Designing a small helical binder for an AraC family transcriptional regulator

The site on this target, an AraC family transcriptional regulator from Flavobacteriales, posed a problem of mixed chemistry. Aromatic and aliphatic side chains lay on its strands, with lysines and a polar N-terminal segment nearby. A binder had to cover the greasy surface without burying polar groups that had no partner. All effects on binding described here, like the structures, came from calculation and not from experiment.

Target sequence: MKAQNSRTVINELNKIQNSGLRLIRNINDVKCVTFLSGAKNKNYSFNKADLYLYENALLVVGYFKIGNYKFYKSALLFSQNERIINNQKNIKVISPKSFNLHSFNDDVYIEFDESNFINLNVEIRLKNLNEDDKNLIQI

Starting binder, 84 residues: DKYEKKAEEILEAISDVVADTDIDDAHIAFLDELLKKALKVVKNNKGDVKDVVKFLKDNLKDLENFSESDFPKILAEFASKFLQ

In silico complex, binder last:
Amino acid sequence: MKAQNSRTVINELNKIQNSGLRLIRNINDVKCVTFLSGAKNKNYSFNKADLYLYENALLVVGYFKIGNYKFYKSALLFSQNERIINNQKNIKVISPKSFNLHSFNDDVYIEFDESNFINLNVEIRLKNLNEDDKNLIQI
Amino acid sequence: DKYEKKAEEILEAISDVVADTDIDDAHIAFLDELLKKALKVVKNNKGDVKDVVKFLKDNLKDLENFSESDFPKILAEFASKFLQ
């Protein structure tokens, strides 16, 4: 039995991959740092991510890698495109509070609140992305 | 395949630990070493996978609160119990 969160993440990834979003590029093994303030949620504690660059959306699949195995923590679909936000049935779409391709140390910076019931602010810094990959990120 | 099913049970136990934990590079190195040993036990048919899973669940509870001196103790206990 895979852990509930890892199984949940795989199921969510499958839903997103079958959602009709047009995939532009997949970038694996991206180093990242997350910072949580407010309520604690371990789903947002991860140090690596696989990125799926969709037309007008960015999927961040966060995990820890132990040996050759990925232990998934969350799948976070970001978009500011209103058609995506309003038309994705059964898929949670996050409109980030802040998004910057060129933040401190040239990190890609994503900040969002997950606070329908719990006050939690999440910051994600995606490290060492090159300019060609950054130019393909559309949210 | 019986090994693949047993390996999946080991991986699920680790996944449950990781799901509830903030882990750093020292935790990852420790878990990597422990996972390798656990998979070796079931590959070599050296013990019941249920006993290995129970060991993992019992000894990795509160992992984020461990000091680095706890890691070699747990590895030694595992080896003593399963890798004679």
């Amino acid at each position: 039995m895979k852990a509930q969160n890892s199984r949940t993440v795989i199921n969510e990834l499958n839903k997103i991959q079958n959602s009709g979003l047009r995939l532009i590029r997949n970038i694996n093994d991206v180093k990242c740092v997350t910072f949580l303030s407010g309520a604690k949620n371990k789903n947002y504690s991860f140090n690596k991510a696989d990125l799926y660059l969709y037309e007008n959306a960015l999927l961040v699949v966060g995990y820890f890698k132990i040996g050759n195995y990925k232990f998934y923590k969350s799948a976070l679909l970001f978009s500011q495109n209103e058609r995506i936000i309003n038309n994705q049935k059964n898929i949670k779409v996050i409109s980030p509070k802040s998004f910057n391709l060129h933040s401190f140390n040239d990190d890609v910076y994503i900040e969002f609140d997950e606070s329908n019931f719990i006050n939690l602010n999440v910051e994600i810094r995606l490290k060492n992305l090159n300019e060609d990959d950054k130019n393909l990120i559309q949210i | 395949d019986k090994y693949e099913k047993k390996a999946e049970e080991i991986l699920e136990a680790i996944s449950d630990v990781v799901a509830d934990t903030d882990i750093d590079d020292a935790h990852i190195a420790f878990l990597d070493e422990l996972l390798k040993k656990a998979l070796k036990v079931v590959k070599n048919n050296k013990g019941d996978v249920k006993d290995v899973v129970k060991f993992l669940k019992d000894n990795l509870k509160d992992l984020e609160n461990f000091s680095e001196s706890d890691f070699p103790k747990i590895l030694a206990e595992f080896a003593s119990k399963f890798l004679q």

The binder's first two helices and the loop between them lay against target F64, I66, Y69 and F71, with polar contacts around the edge. Each round made substitutions in the binder and compared the result with the reference, the best design up to that point.

Round 1. S15L/T21D changed a helix 1 serine that rested on target F71 and a loop threonine whose backbone hydrogen-bonded to target K73. Predicted affinity fell sharply, and the model could not place the binder reliably. Leucine may have been too large, or aspartate may have disturbed the loop, but the pair left the cause open.

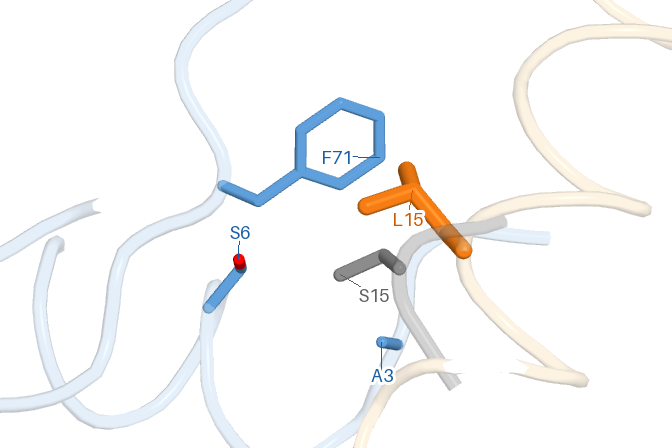
S15L near target A3, S6 and F71, with the old side chain in gray, the new one in orange and target residues in blue. Only one of the repeated predictions is pictured each time, with dashes for its possible hydrogen bonds; the text goes by what most predictions agree on, which may be fewer bonds.

Round 2. L31F replaced a helix 2 leucine that lay against target I66. The variant ranked far lower. Phenylalanine still touched I66, so the contacts did not explain the drop; a rigid ring perhaps fitted the space less well than leucine.

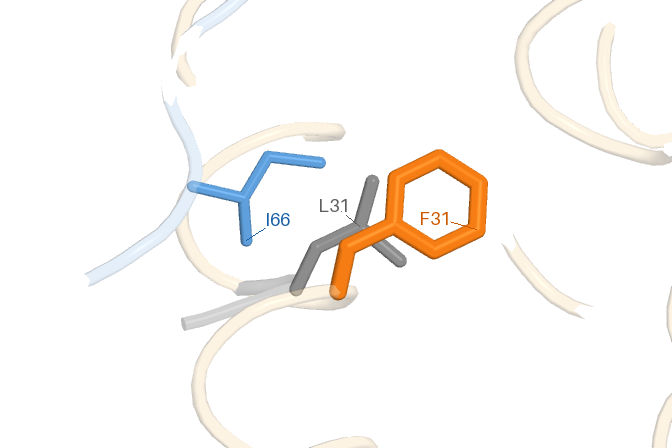
L31F beside target I66.

Round 3. L35W altered the helix 2 leucine that bridged target Y69 and F71. The modelled interaction became much weaker. Tryptophan met I66 and Y69 instead, while binder L39 lost Y69 and binder D22 lost its salt bridge to target K42. New hydrogen bonds to target N47 and G67 did not compensate, suggesting that the large indole had disturbed the fit of helix 2.

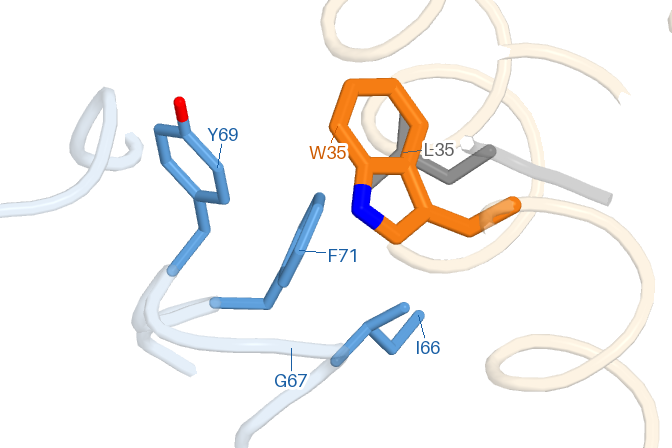
L35W among target I66, G67, Y69 and F71.

Round 4. T21S/I23P changed two loop residues, the threonine bonded through its backbone to target K73 and an isoleucine touching target F64. This design was expected to be a stronger binder and became the reference. Both contacts survived, while binder D22 gave up its salt bridge to target K42 and settled against target S45. Proline restricts the backbone and may have steadied the loop, although neither substitution could be credited alone.

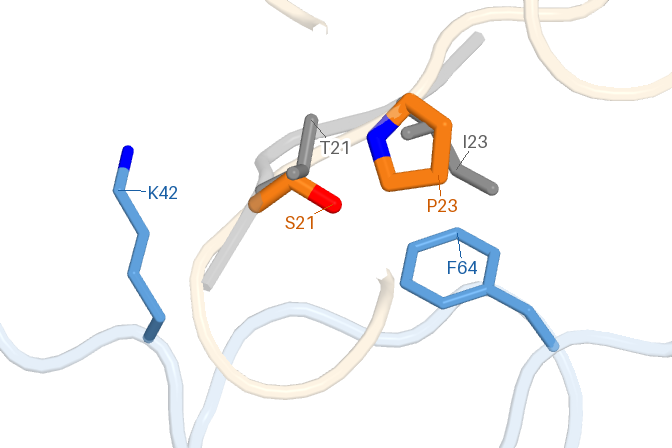
T21S/I23P with target K42 and F64.

Round 5. I14K/D32S exchanged a helix 1 isoleucine on target F71 and a helix 2 aspartate that only grazed target I66 and G67. By the model, the variant was far less likely to bind, and no dependable complex emerged. Burying a lysine charge in the hydrophobic patch was the likelier cause, though it was not tested separately.

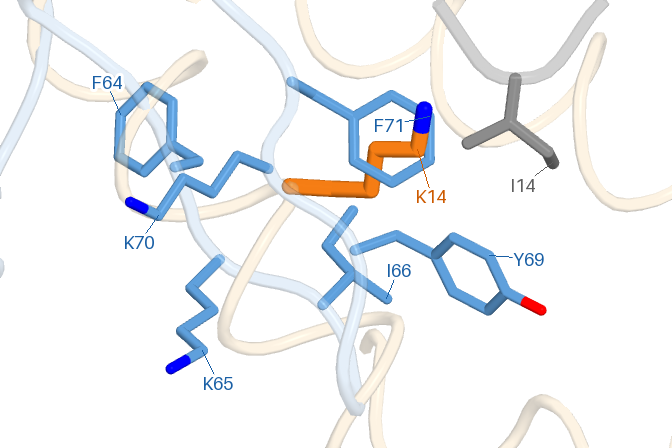
I14K near target F64, I66, Y69 and F71, with the variant laid onto the earlier design's pose.

Round 6. P23F/L35A replaced the loop proline on target F64 and the leucine on target Y69. The design ranked much lower, and its position on the target became uncertain. Alanine probably left a gap over the aromatic ring, and phenylalanine may have crowded or loosened the loop.

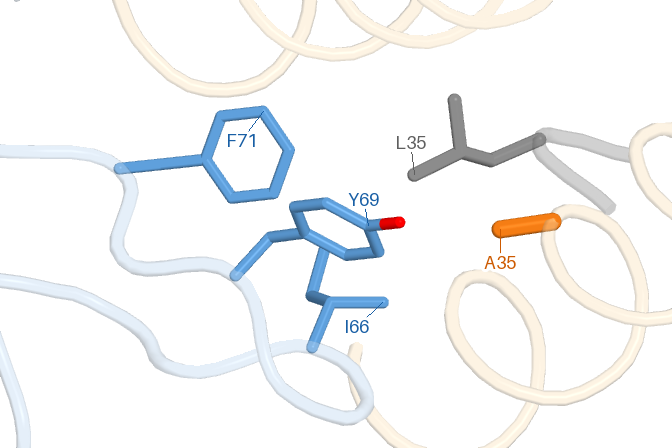
L35A facing target I66, Y69 and F71.

Round 7. A19V enlarged the helix 1 alanine that sat against target N5. Predicted affinity fell. Valine reached target A3 and Q4 as well, but three hydrogen bonds disappeared: binder E12 and D16 to target N5, and binder S15 to the backbone of target S6. The extra bulk apparently nudged the target's N-terminal segment away from its polar partners.

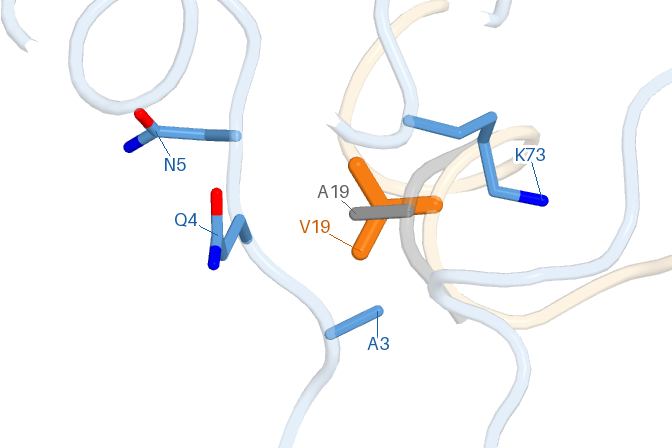
A19V beside target A3, Q4, N5 and K73.

Round 8. S21W changed the loop serine whose backbone bonded to target K73. A much weaker binder was predicted. That bond remained, but binder L11 lost target F71, and binder E12 and S15 lost hydrogen bonds to target N5 and S6 while gaining contact with A3. Accommodating the indole seemed to have shifted helix 1 against the target.

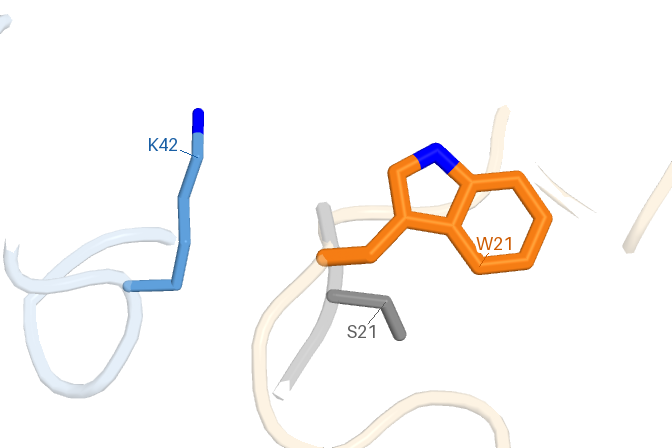
S21W near target K42.

Round 9. A19Q/P23Y replaced the alanine on target N5 and the proline on target F64. The ranking dropped steeply, and the model found no convincing arrangement for the complex. Both new side chains were considerably larger, so crowding at either site was plausible.

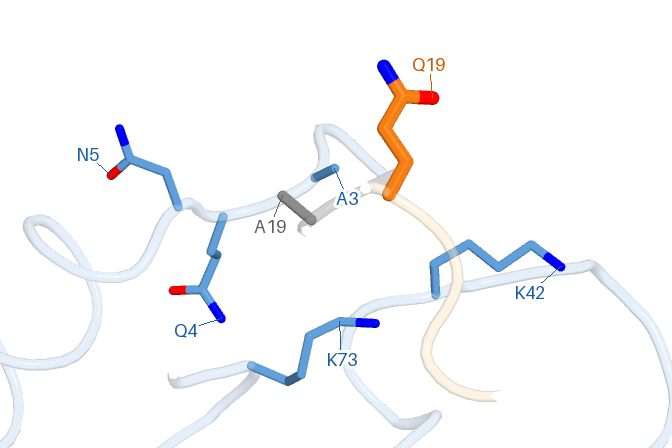
A19Q near target A3, Q4, N5 and K73, with the variant laid onto the earlier design's pose.

Round 10. P23V changed only the proline that touched target F64. The modelled interaction weakened. Valine kept the contact, which suggested that proline offered more than hydrophobic surface, probably by holding the loop in shape.

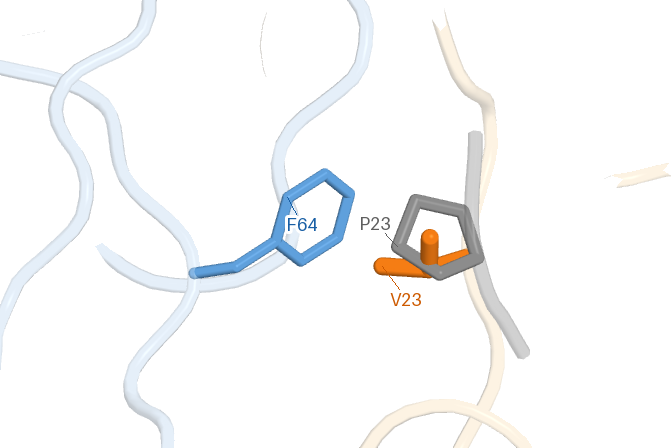
P23V against target F64.

Round 11. A19L/L39I altered the alanine on target N5 and a helix 2 leucine on target Y69. The model judged binding far less likely. Isoleucine kept Y69, and the new leucine added contacts with target F71 and K73. However, binder I14 lost F71, and the hydrogen bonds from binder E12 and S15 to target N5 and S6 broke. The pattern resembled round 7, pointing to bulk at position 19 without clearing L39I.

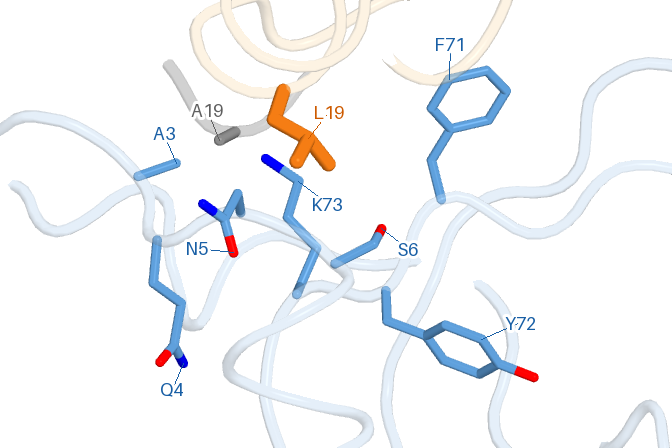
A19L among target N5, S6, F71 and K73.

Round 12. E12N/A19L changed the same alanine and a helix 1 glutamate that hydrogen-bonded to target N5 and formed a salt bridge with target R7. Predicted affinity dropped a long way. The shorter, neutral asparagine only brushed target K2 and A3, and leucine touched N5 and K73. Binder S15 and D16 also lost their hydrogen bonds, so lost charge pairing and crowding may both have contributed.

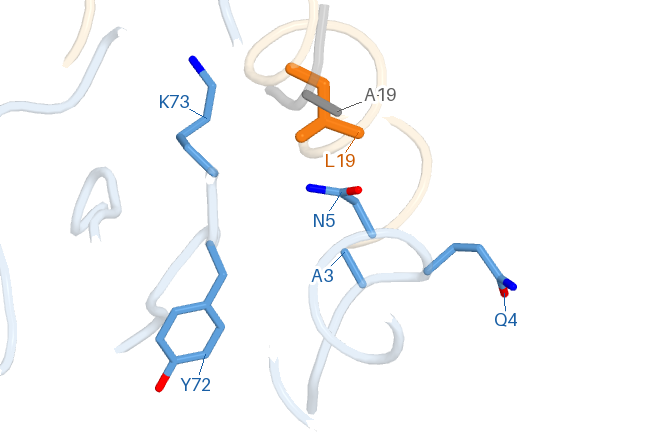
A19L with target A3, Q4, N5 and K73.

Round 13. E64M replaced a binder loop glutamate that formed a salt bridge with target K42. The ranking was essentially unchanged, and the reference stayed. Methionine made no lasting contact with the target, implying that the glutamate's bridge had been worth little, as is common for ion pairs exposed to water.

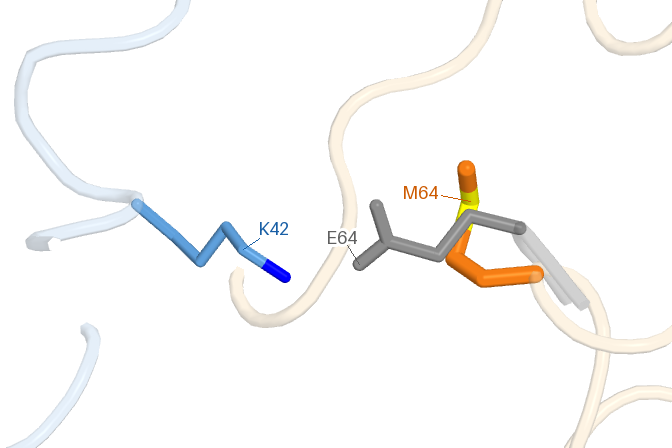
E64M near target K42.

Round 14. L11F/A19S changed the helix 1 leucine on target Y69 and F71 and the alanine on target N5. The variant was expected to be a weaker binder. Both new residues kept those partners, but binder L39 lost Y69. The phenylalanine may have competed for room around that ring, though a cost from serine could not be excluded.

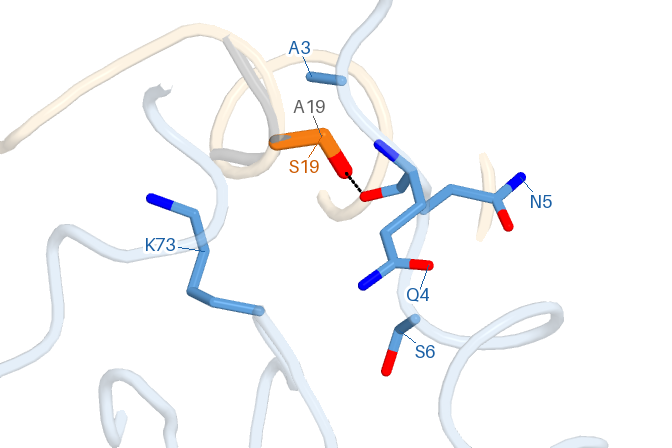
A19S beside target Q4, N5 and S6.

Round 15. A19L/S21A replaced the alanine against target N5 and the serine bonded to target K73. This design ranked far below the reference. The backbone bond at position 21 held and leucine touched target Q4, N5 and K73, but binder E12 and D16 both let go of N5. All three designs carrying L19 had lost hydrogen bonds here, which implicated the leucine, although it was never tried alone.

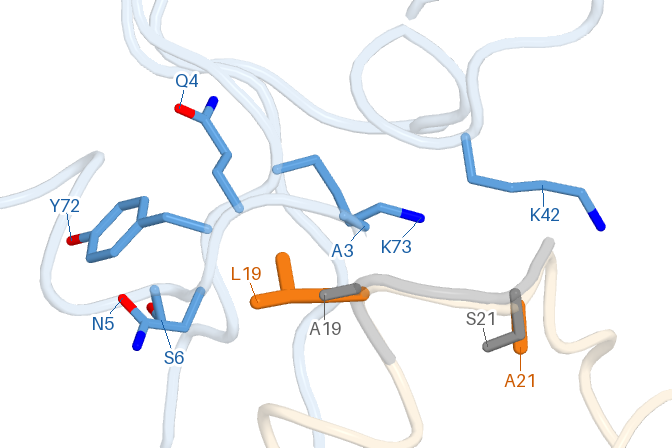
A19L/S21A with target Q4, N5, K42 and K73.

Round 16. L35N/E64K changed the leucine on target Y69 and the glutamate paired with target K42. The modelled interaction grew much weaker. The binder shifted, asparagine met target I66, and lysine found no stable partner. Binder I14 lost target F71, and hydrogen bonds to target N5 and S6 broke. An amide probably suited the hydrophobic patch poorly, and the lysine may have been repelled by K42.

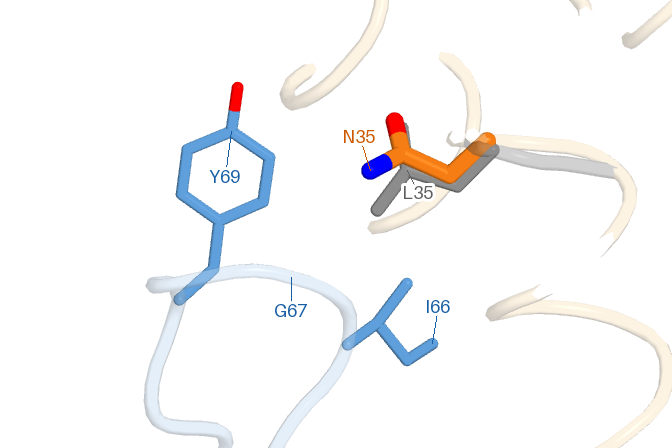
L35N near target I66, G67 and Y69, with the old binder laid onto the new pose.

Round 17. E64D shortened the binder glutamate that bridged to target K42. Predicted affinity rose, and the substitution joined T21S/I23P in the reference. Aspartate kept the same bridge, so the contacts alone did not account for the gain. Since removing the glutamate's charge had mattered little, the shorter side chain perhaps made a better-placed ion pair or suited the loop better.

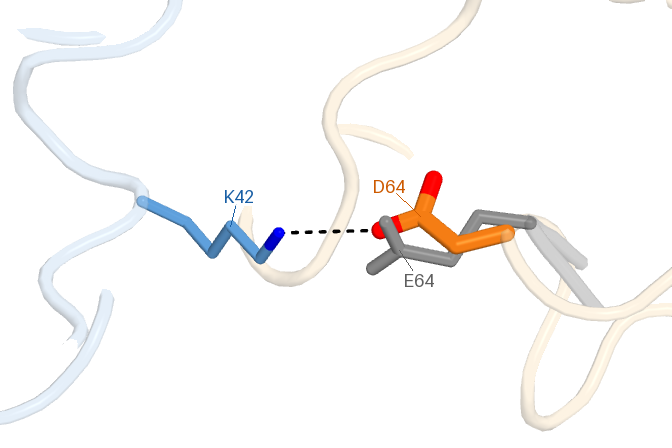
E64D with target K42.

Round 18. S15T added a methyl group to the serine that touched target F71 and hydrogen-bonded to the backbone of target S6. Binding became much less likely, by the model. Threonine touched S6 but lost both original interactions, and binder E12, D16 and A19 all lost target N5. Gains at target S45 and I66 did not make up for this. As round 1 had hinted, the position seemed to have no room beyond serine.

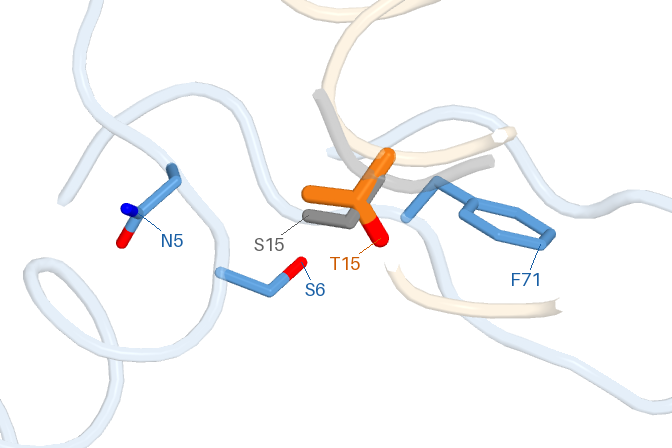
S15T among target N5, S6 and F71.

Round 19. Q84N shortened the binder's C-terminal glutamine, which had no consistent contact with the target. Predicted affinity stayed about level, and the substitution was not kept. Asparagine also remained clear of the target, and a contact gained between binder I28 and target I66 brought no evident benefit.

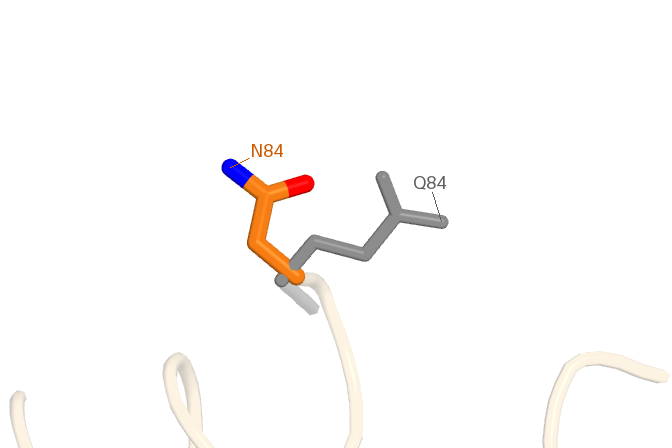
Q84N, with no target residue close enough to be drawn.

The best design overall came from round 17 and carried T21S/I23P/E64D. It ranked higher than the starting binder, and its interface was predicted with confidence.

Final binder: DKYEKKAEEILEAISDVVADSDPDDAHIAFLDELLKKALKVVKNNKGDVKDVVKFLKDNLKDLDNFSESDFPKILAEFASKFLQ

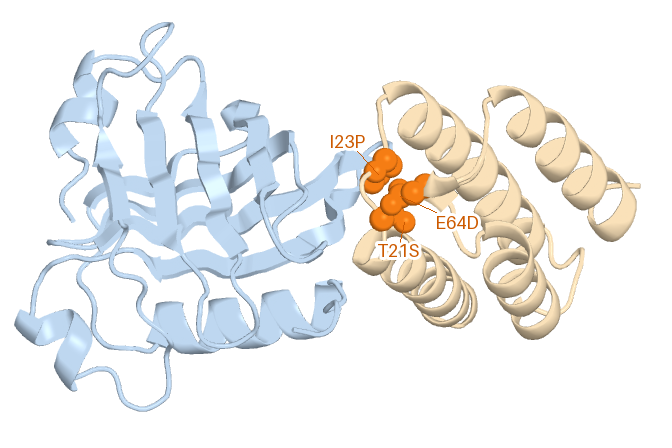
The whole final complex, with the target in pale blue, the binder in pale orange and side chains that differ from the start as orange spheres.

The predictions favored aliphatic side chains of moderate size over the target's hydrophobic patch. Binder L11, I14 and V18 covered target F71, binder L11, L35 and L39 met target Y69, binder L31 met target I66, and binder V18, P23 and I28 met target F64. Designs that put larger rings or polar groups at the tested positions in this patch ranked lower.

Beside the target's N-terminal segment, the model preferred small residues, serine at binder position 15 and alanine at 19. These appeared to leave room for binder E12, S15 and D16 to bond with target N5, S6 and R7. The favored loop had serine at 21, its backbone bonded to target K73, and proline at 23, while aspartate was the best partner tried at binder position 64 for target K42. The main thing to avoid was added bulk, which often made new contacts but displaced existing ones and lowered predicted affinity.